Side-chain swaps in an antibody against a DUF3168 protein

The target was a bacterial DUF3168 domain-containing protein: MAGTIMATFKARLLTQLQANATLSGIQVSYGDPGGSQRRESVFLGDIETNDHIAESLSSGRRRRIEEFTLECFVEVSSKPTPQTCEERAVELANAVETVLADDPQLDNLSQLMWCQLQSMTMTTVQADAPVCTIRLLINANARLQ

The starting antibody Fv, numbered sequentially along each chain, was: VH: QVQLQESGAEVMKPGASVKISCKATGYTDDDGEIEWMKQRPGGGLEYIGEIDLDEDDAYYNEKFKGKATFTADTSSNTAYMQLSSLTSEDSAVYYCAREYDNNEYWGQGTTLTVSS VL: DIELTQSPATLSVTPGDSVSLSCRASQSVSMFFHWYQQKSHEPPRLLIKYARIRTSGIPSRFSGSGSGTDFTLSINSVETEDFGMYFCGQESDDYRTFGGGTKLEIK

Folding the sequences together gives this model.
């Protein structure tokens, strides 16, 4: 009986993002870099499981399937105006989406059926300079076998 | 290299029973399922059901309950499907299949002909 | 049971043509959808898994798209080895079901 791949998925996605050409030179990290955060940063966040889908697929007669959602944050504070900050954050978020779309199995990660972008939420706040954050929700489906 | 080898073609009379085998080789774990499918001449595929080789636990499509019975021999990595009370409707090619490492492997097919 | 309806039933083409095969599900199957190729006297071969992911070894001229209920298999510049039957299949519920097939034949 195979366990969840949540942590393995997160680590593999990190590797795929770090290899992406558009994200070259961007801080891409497993978790919140905290005080070490650069002005252009992409980092992974929490995972939440969908227990109903994992139990309801009846794949206990075939296979169990887990569904989970991973947070990914894009934060940009490198631009002088809210508009330019948001435009740059969207560029980086689009690169994240491209990684998922180009290879939904993340270099054939064992047990991963597919992943895809579920949604984005963009928020811009004004401190000394504008800071734009895009929170991406990444949906994954995997076998628990 | 995963391979599924099915038993040879069968010619049977109505009312008889037949047992088709599917031997799996070339994989390193034993916690997967063998699925069974039926394909009539000129027709599409029908899912019959599946059996877990390790646990000998079977699941059947409702349409085939009472017709098909699955068993397994873990020591030889072989799954079996018995078809009972044969009629001409059972004439078809029967496939076994398995998912392994994000790929799907199929046996070569067993042709069953039921004729008087 | 989830019914899969394939269209057209037959496509007659010349090598080099580009084609699209359609499969429609009677209810949403999300991304639990696959395309298979079957040549005469052979078992089905998995071409595209989870609607759009090519199986290892499948040429890039094959691509899949769609989600939910409407799915398309595209073959860009058909080769002579591509002729045969194509089936769609789904595994979103308790039973797998398959479409009736599309025959790709030489014109």
């Amino acid at each position: 009986m195979a366990g969840t791949i949540m942590a393995t998925f997160k680590a593999r996605l990190l590797t795929q993002l770090q290899a992406n050409a558009t994200l070259s030179g961007i801080q891409v990290s497993y978790g919140d870099p905290g005080g070490s955060q650069r002005r252009e940063s992409v980092f992974l966040g929490d995972i939440e499981t969908n227990d109903h889908i994992a139990e309801s697929l009846s794949s206990g007669r075939r296979r169990r399937i887990e569904e989970f959602t991973l947070e990914c944050f894009v934060e940009v504070s490198s631009k002088p105006t809210p508009q330019t900050c948001e435009e740059r954050a969207v560029e980086l978020a689009n690169a994240v989406e491209t990684v998922l779309a180009d290879d939904p199995q993340l270099d054939n990660l064992s047990q991963l059926m597919w992943c895809q972008l579920q949604s984005m939420t963009m928020t811009t706040v004004q401190a000394d300079a504008p800071v734009c954050t895009i929170r991406l929700l990444i949906n994954a489906n995997a076998r628990l076998q | 290299q995963v391979q599924l080898q099915e038993s040879g073609a069968e010619v049977m009379k109505p009312g008889a029973s037949v047992k088709i085998s599917c031997k799996a080789t070339g994989y390193t774990d034993d916690d997967g399922e063998i699925e069974w499918m039926k394909q009539r001449p000129g027709g599409g595929l029908e899912y019959i059901g599946e059996i877990d080789l390790d646990e000998d636990d079977a699941y059947y499509n409702e349409k085939f309950k009472g017709k098909a019975t699955f068993t397994a021999d873990t020591s030889s990595n072989t799954a079996y499907m018995q078809l009972s009370s044969l009629t001409s409707e059972d004439s078809a090619v029967y496939y076994c299949a398995r998912e392994y490492d994000n790929n799907e492997y199929w046996g070569q097919g067993t042709t069953l002909t039921v004729s008087s | 049971d989830i019914e899969l309806t394939q269209s057209p039933a037959t496509l007659s083409v010349t090598p080099g043509d580009s084609v699209s095969l359609s499969c429609r599900a009677s209810q949403s199957v999300s991304m639990f959808f696959h395309w298979y190729q079957q040549k005469s006297h052979e078992p089905p071969r998995l071409l595209i898994k989870y609607a759009r992911i090519r199986t290892s070894g499948i040429p890039s001229r094959f691509s899949g798209s769609g989600s939910g209920t409407d799915f398309t298999l595209s073959i860009n510049s058909v080769e002579t080895e591509d002729f045969g039957m194509y089936f769609c299949g789904q595994e979103s519920d308790d039973y797998r079901t398959f479409g009736g097939g599309t025959k790709l034949e030489i014109k």

All structures and binding outcomes here are computed predictions, with no affinity measurements behind them.

The first design swapped heavy-chain Glu99 to Asp and light-chain Arg52 to His. The glutamate had formed a salt bridge with target Arg143, while the arginine had grazed target Pro104, Cys115 and Gln116. Predicted binding was about the same, so the start remained the running best. Asp99 paired with target Arg61 as well as Arg143, but the extra bridge brought no evident gain.

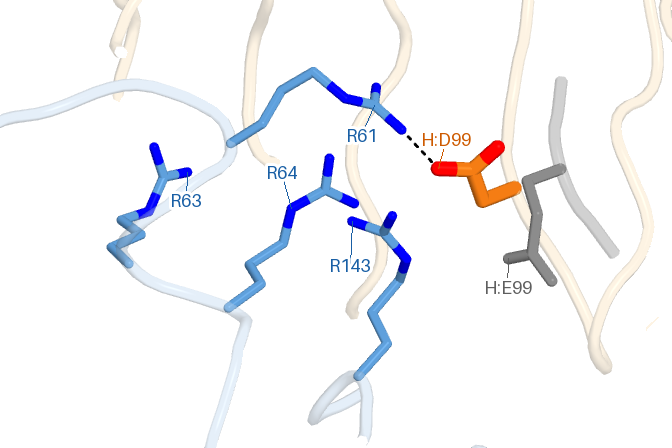
Heavy-chain Glu99 to Asp near target Arg61 and Arg143, with the old side chain gray, the new one orange and target residues blue. In every panel, a dashed line is a polar contact in that particular model; the description keeps to bonds found in a majority of the models.

The second design combined heavy-chain Asp101 to Asn with light-chain Phe32 to Val, Arg52 to Phe and Ser92 to Tyr. Only Phe32 had made substantial contact, against target Ile65, Met113 and Trp114. The combination was predicted to boost binding and became the running best. Val32 kept target Met113 and Trp114, Tyr92 took over Ile65, and Phe52 lay against Pro104 and Trp114. Wider coverage of this nonpolar surface probably helped, though no swap was isolated.

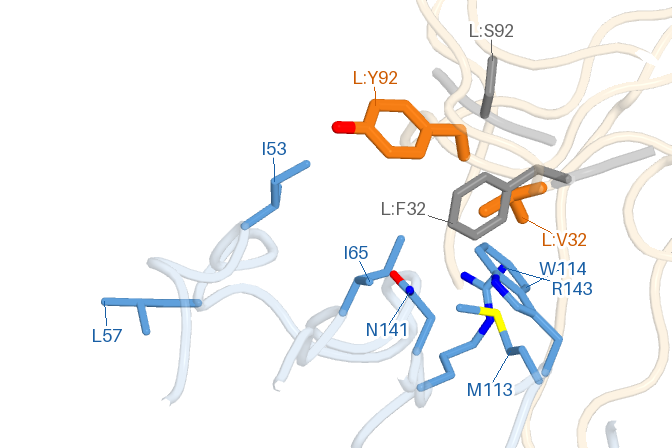
Light-chain Phe32 to Val and Ser92 to Tyr, with target Ile65, Met113 and Trp114.

Next came light-chain Tyr50 to Ala and Asp94 to Glu. The tyrosine had rested on target Met113 and Trp114, and the aspartate had brushed Arg61 and Arg62. Predicted binding diminished sharply, and the antibody could not be placed reliably. Losing a ring from the nonpolar patch seemed a likelier cause than lengthening an acid.

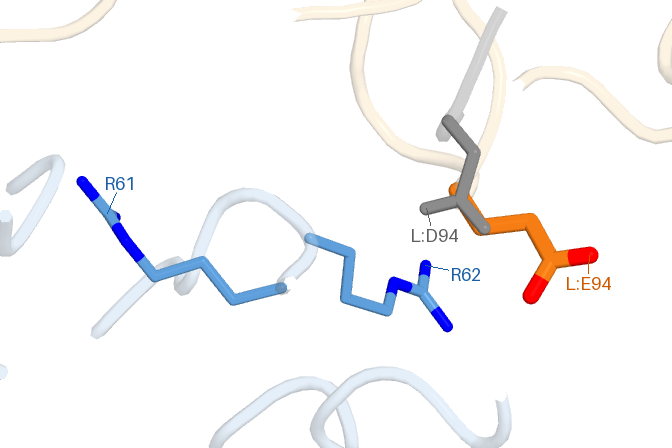
Light-chain Asp94 to Glu, with target Arg61 and Arg62.

The fourth design swapped heavy-chain Ala58 to Gly and Asn102 to Asp. The alanine had no stable partner, whereas the asparagine had touched target Gln105 and hydrogen-bonded to Asn108. The pair was predicted to diminish binding. Asp102 hardly reached target Asn108, and salt bridges to target Arg62 disappeared. A charge may have suited this pair of neutral amides poorly.

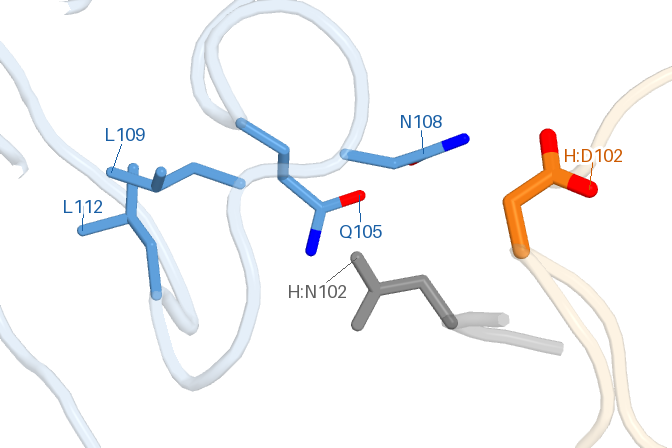
Heavy-chain Asn102 to Asp, with target Gln105 and Asn108.

Heavy-chain Asn102 to Arg followed, with heavy-chain Glu33 to Gln and light-chain Phe52 to His and Asp94 to Asn. The main contacts at stake were those of Asn102 with target Asn108 and Phe52 with target Pro104 and Trp114. Modelled binding diminished. Arg102 hydrogen-bonded to the backbone of target Leu112 instead of to Asn108, and His52 made no lasting contact. Either change could have been responsible.

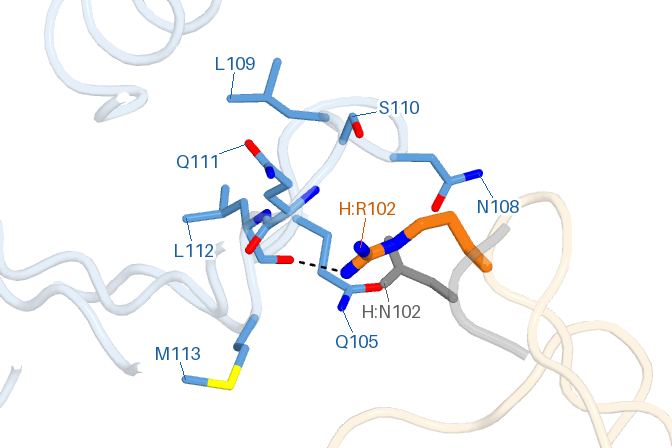
Heavy-chain Asn102 to Arg, with target Asn108 and Leu112.

The sixth design carried heavy-chain Asp31 to Leu, Asn101 to Asp and Asn102 to Ser, plus light-chain Tyr50 to Phe. Asp31 had lacked a partner, both asparagines had lain by target Asn108, and Tyr50 had covered target Met113 and Trp114. Predicted binding held level, and the running best stayed. Asp101 and Ser102 both hydrogen-bonded to target Asn108, while Phe50 preserved the packing, suggesting that the tyrosine hydroxyl was dispensable.

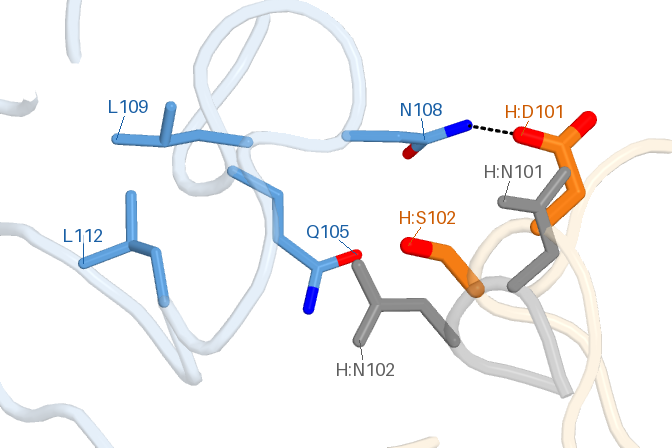
Heavy-chain Asn102 to Ser and Asn101 to Asp, with target Gln105 and Asn108.

In the seventh design, heavy-chain Glu33 to Arg and Asp57 to His joined light-chain Tyr92 to Ser and Arg96 to Trp. The acids had held no persistent contacts; Tyr92 had touched target Ile65, and Arg96 target Arg62. These swaps were predicted to diminish binding. The antibody shifted, Ser92 left target Ile65, and Arg33 met the like charge of target Arg63. Lost packing and new repulsion were both plausible causes.

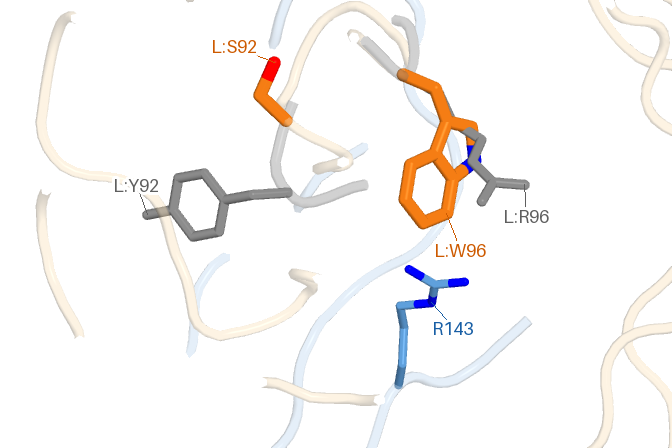
Light-chain Tyr92 to Ser and Arg96 to Trp near target Arg143, with the old binder laid onto the new pose.

The eighth design swapped light-chain Ser30 to Arg and Phe52 to Tyr. The serine had skimmed target Trp114, and the phenylalanine had spanned Pro104 and Trp114. Computed binding diminished. Although Arg30 gained a hydrogen bond to target Asn141, Tyr52 kept only target Pro104, and hydrogen bonds to target Asn108 and Arg143 were lost elsewhere. The added hydroxyl may have displaced the ring.

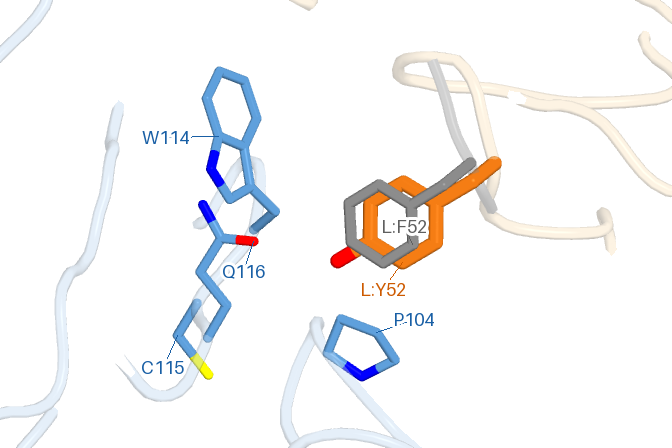
Light-chain Phe52 to Tyr, with target Pro104 and Trp114.

Light-chain Ser30 to Val, Phe52 to Thr, Tyr92 to Glu and Asp93 to Ser made up the ninth design. The two rings had covered target Pro104, Trp114 and Ile65, while the other residues made only glancing contact. Binding was predicted to diminish greatly. The antibody moved, and neither Thr52 nor Glu92 replaced the aromatic packing, which probably explained much of the loss.

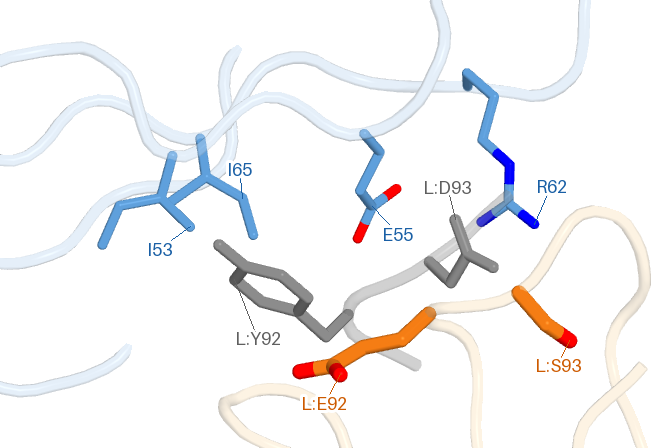
Light-chain Tyr92 to Glu and Asp93 to Ser, with target Arg62 and Ile65.

The tenth design joined heavy-chain Asp57 to Lys and Tyr59 to Asn with light-chain Tyr50 to Glu and Tyr92 to Phe. The tyrosines had respectively touched target Arg61, the Met113 and Trp114 pair, and Ile65. Predicted binding diminished steeply, leaving no trustworthy arrangement to inspect. Placing an acid against the nonpolar patch was one likely cost.

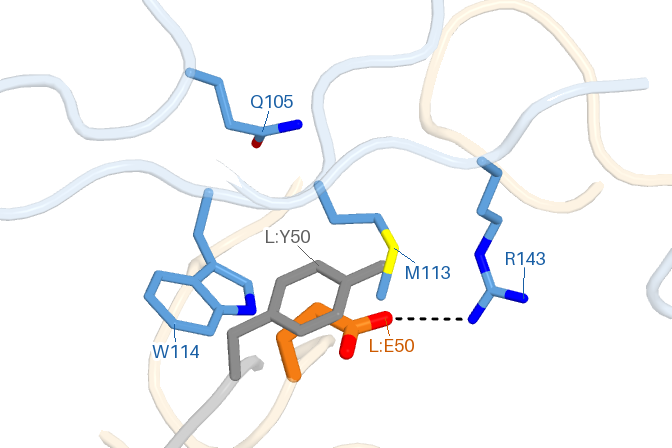
Light-chain Tyr50 to Glu, with target Met113 and Trp114.

Heavy-chain Tyr59 to Pro then accompanied light-chain Tyr50 to Asp, Asp93 to Asn and Asp94 to Asn. The tyrosines had engaged target Arg61, Met113 and Trp114, and both aspartates had grazed target Arg62. This design was predicted to diminish binding severely, and its placement was uncertain. Removal of the Tyr50 ring was again a suspect, although proline might also have distorted the heavy chain.

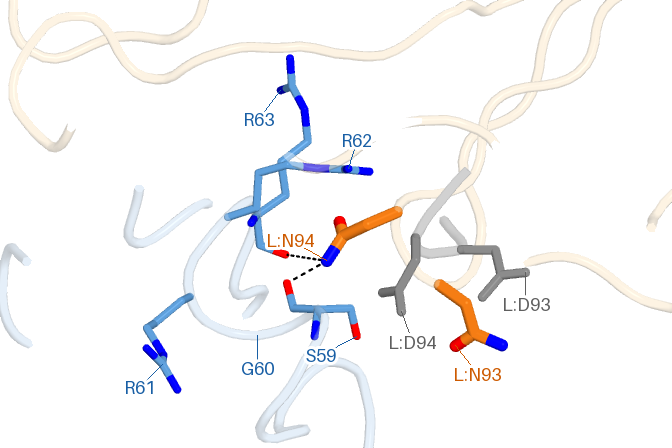
Light-chain Asp94 to Asn and Asp93 to Asn, with target Arg61, Arg62 and Arg63.

The twelfth design swapped light-chain Met31 to Lys and Arg96 to Leu. The methionine had leaned on target Trp114, and the arginine had sat beside the like charge of target Arg62. Together the swaps were predicted to boost binding, giving a new running best. Lys31 still lay on target Trp114, while Leu96 had no regular partner. The antibody shifted and gave up its salt bridges to target Arg62. In exchange, light-chain Asp94 paired with target Arg63, the light-chain Tyr92 backbone hydrogen-bonded to target Arg143, and heavy-chain Asn102 to target Gln105. Relief of repulsion may have contributed, though removing Arg96 had not sufficed in the seventh design.

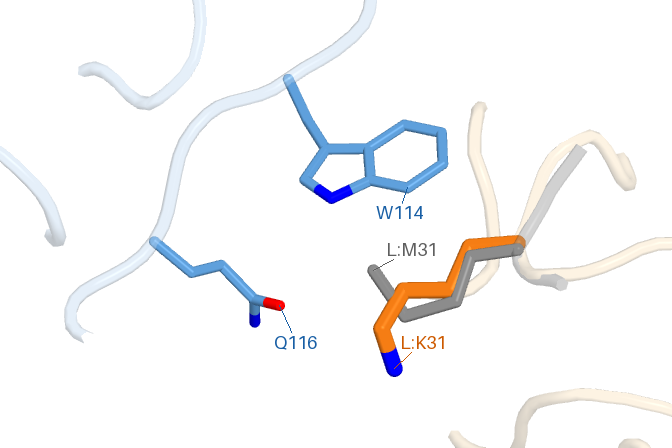
Light-chain Met31 to Lys, with target Trp114 and Gln116.

On that background came light-chain Ile53 to Thr and Tyr95 to His. The isoleucine had nestled against target Pro104 and Gln105, while the tyrosine had no consistent contact. Modelled binding diminished drastically, and no dependable complex emerged. The smaller, more polar threonine may have weakened the packing, though an effect of His95 on its loop could not be excluded.

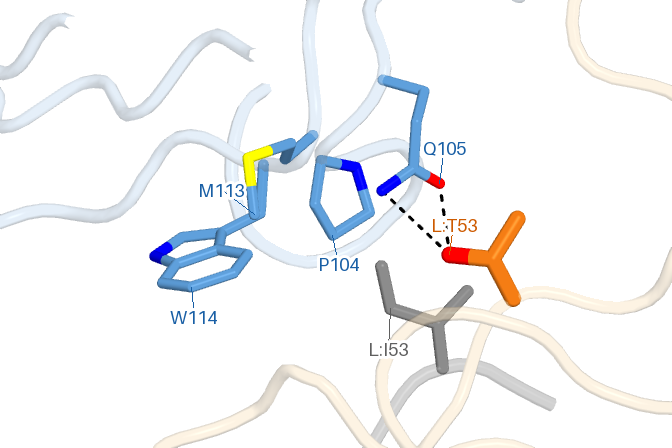
Light-chain Ile53 to Thr, with target Pro104 and Gln105.

The fourteenth design swapped light-chain Tyr50 to Asn and Asp93 to Leu. The ring had covered target Met113 and Trp114, and the acid had just reached Arg143. Predicted binding diminished greatly, and new contacts could not be assigned. Every design lacking an aromatic ring at light-chain position 50 had fared this way, which strongly suggested a shared cause despite the accompanying swaps.

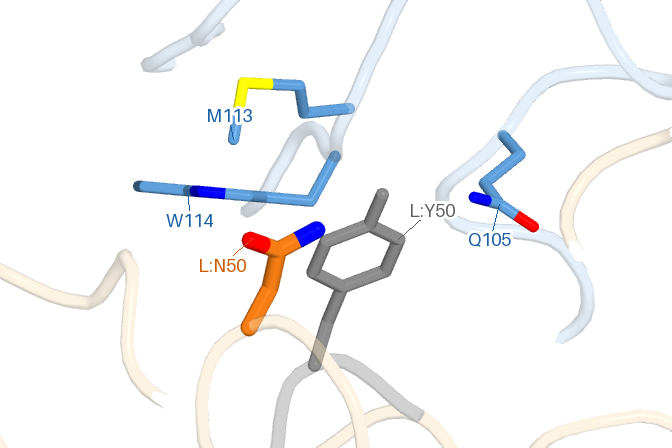
Light-chain Tyr50 to Asn, with target Met113 and Trp114.

Heavy-chain Asn102 to Gln was then paired with light-chain Tyr95 to Trp. The asparagine had hydrogen-bonded to target Gln105 and Asn108, and the tyrosine had been unengaged. Expected binding was essentially unchanged, so the running best stood. Gln102 touched target Asn108 without those hydrogen bonds, and Trp95 reached target Ser58. The loss and gain may have cancelled, or both may have been minor.

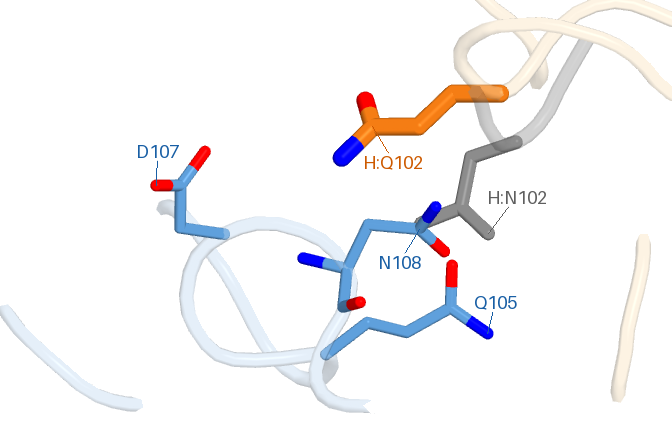
Heavy-chain Asn102 to Gln, with target Gln105 and Asn108.

The sixteenth design carried light-chain Lys31 to Gln, Val32 to Ile, Tyr92 to Phe and Asp93 to Ser. Between them, the old residues had contacted target Ile65, Met113, Trp114 and Arg143. The set was predicted to diminish binding. Nonpolar packing survived, but Phe92 lacked the backbone hydrogen bond to target Arg143, and light-chain Asp94 lost its salt bridge to target Arg63. These losses apparently outweighed a new bridge from light-chain Glu91 to target Arg143.

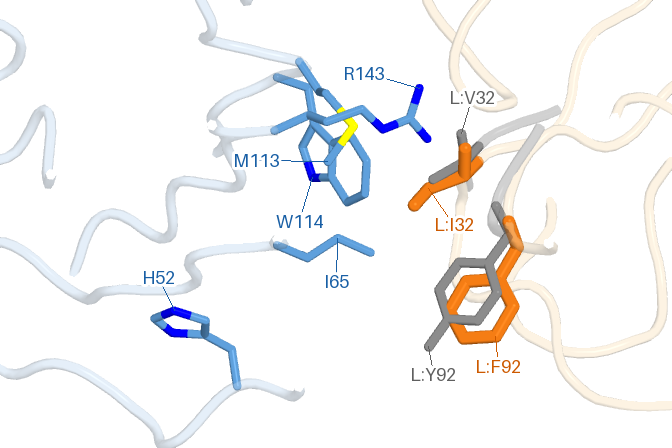
Light-chain Val32 to Ile and Tyr92 to Phe, with target Ile65, Met113, Trp114 and Arg143.

The twelfth design was therefore the best overall, predicted to bind far better than the start. It retained heavy-chain Asp101 to Asn and light-chain Met31 to Lys, Phe32 to Val, Arg52 to Phe, Ser92 to Tyr and Arg96 to Leu.

Its sequence was: VH: QVQLQESGAEVMKPGASVKISCKATGYTDDDGEIEWMKQRPGGGLEYIGEIDLDEDDAYYNEKFKGKATFTADTSSNTAYMQLSSLTSEDSAVYYCAREYNNNEYWGQGTTLTVSS VL: DIELTQSPATLSVTPGDSVSLSCRASQSVSKVFHWYQQKSHEPPRLLIKYAFIRTSGIPSRFSGSGSGTDFTLSINSVETEDFGMYFCGQEYDDYLTFGGGTKLEIK

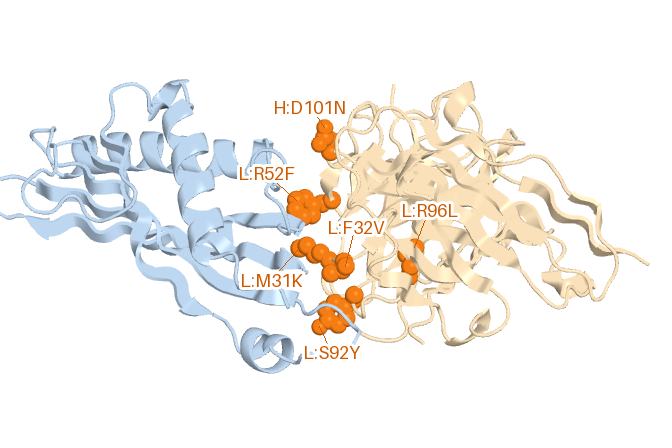
The final complex, with the target pale blue, the binder pale orange and side chains that differ from the start as orange spheres.

The predictions favored a binder that covered target Pro104, Met113, Trp114 and Ile65 with its light chain. That meant an aromatic ring at light-chain position 50, either Tyr or Phe, supported by Val32, Phe52, Ile53 and Tyr92, with a long side chain at position 31. Beside this patch, they favored a neutral polar residue at heavy-chain position 102 facing target Asn108, while light-chain Lys49 hydrogen-bonded to target Gln105. The best design met target Arg61 with heavy-chain Tyr59, target Arg63 with light-chain Asp94, and target Arg143 with the backbone of light-chain Glu91 and Tyr92.

Because swaps always came in groups, these preferences remained inferences. The predictions disfavored designs with small or polar replacements on the nonpolar patch, a charge at heavy-chain position 102, or arginines close to target Arg62 and Arg63. A new hydrogen bond or salt bridge was no guarantee of better predicted binding, especially where existing packing was lost.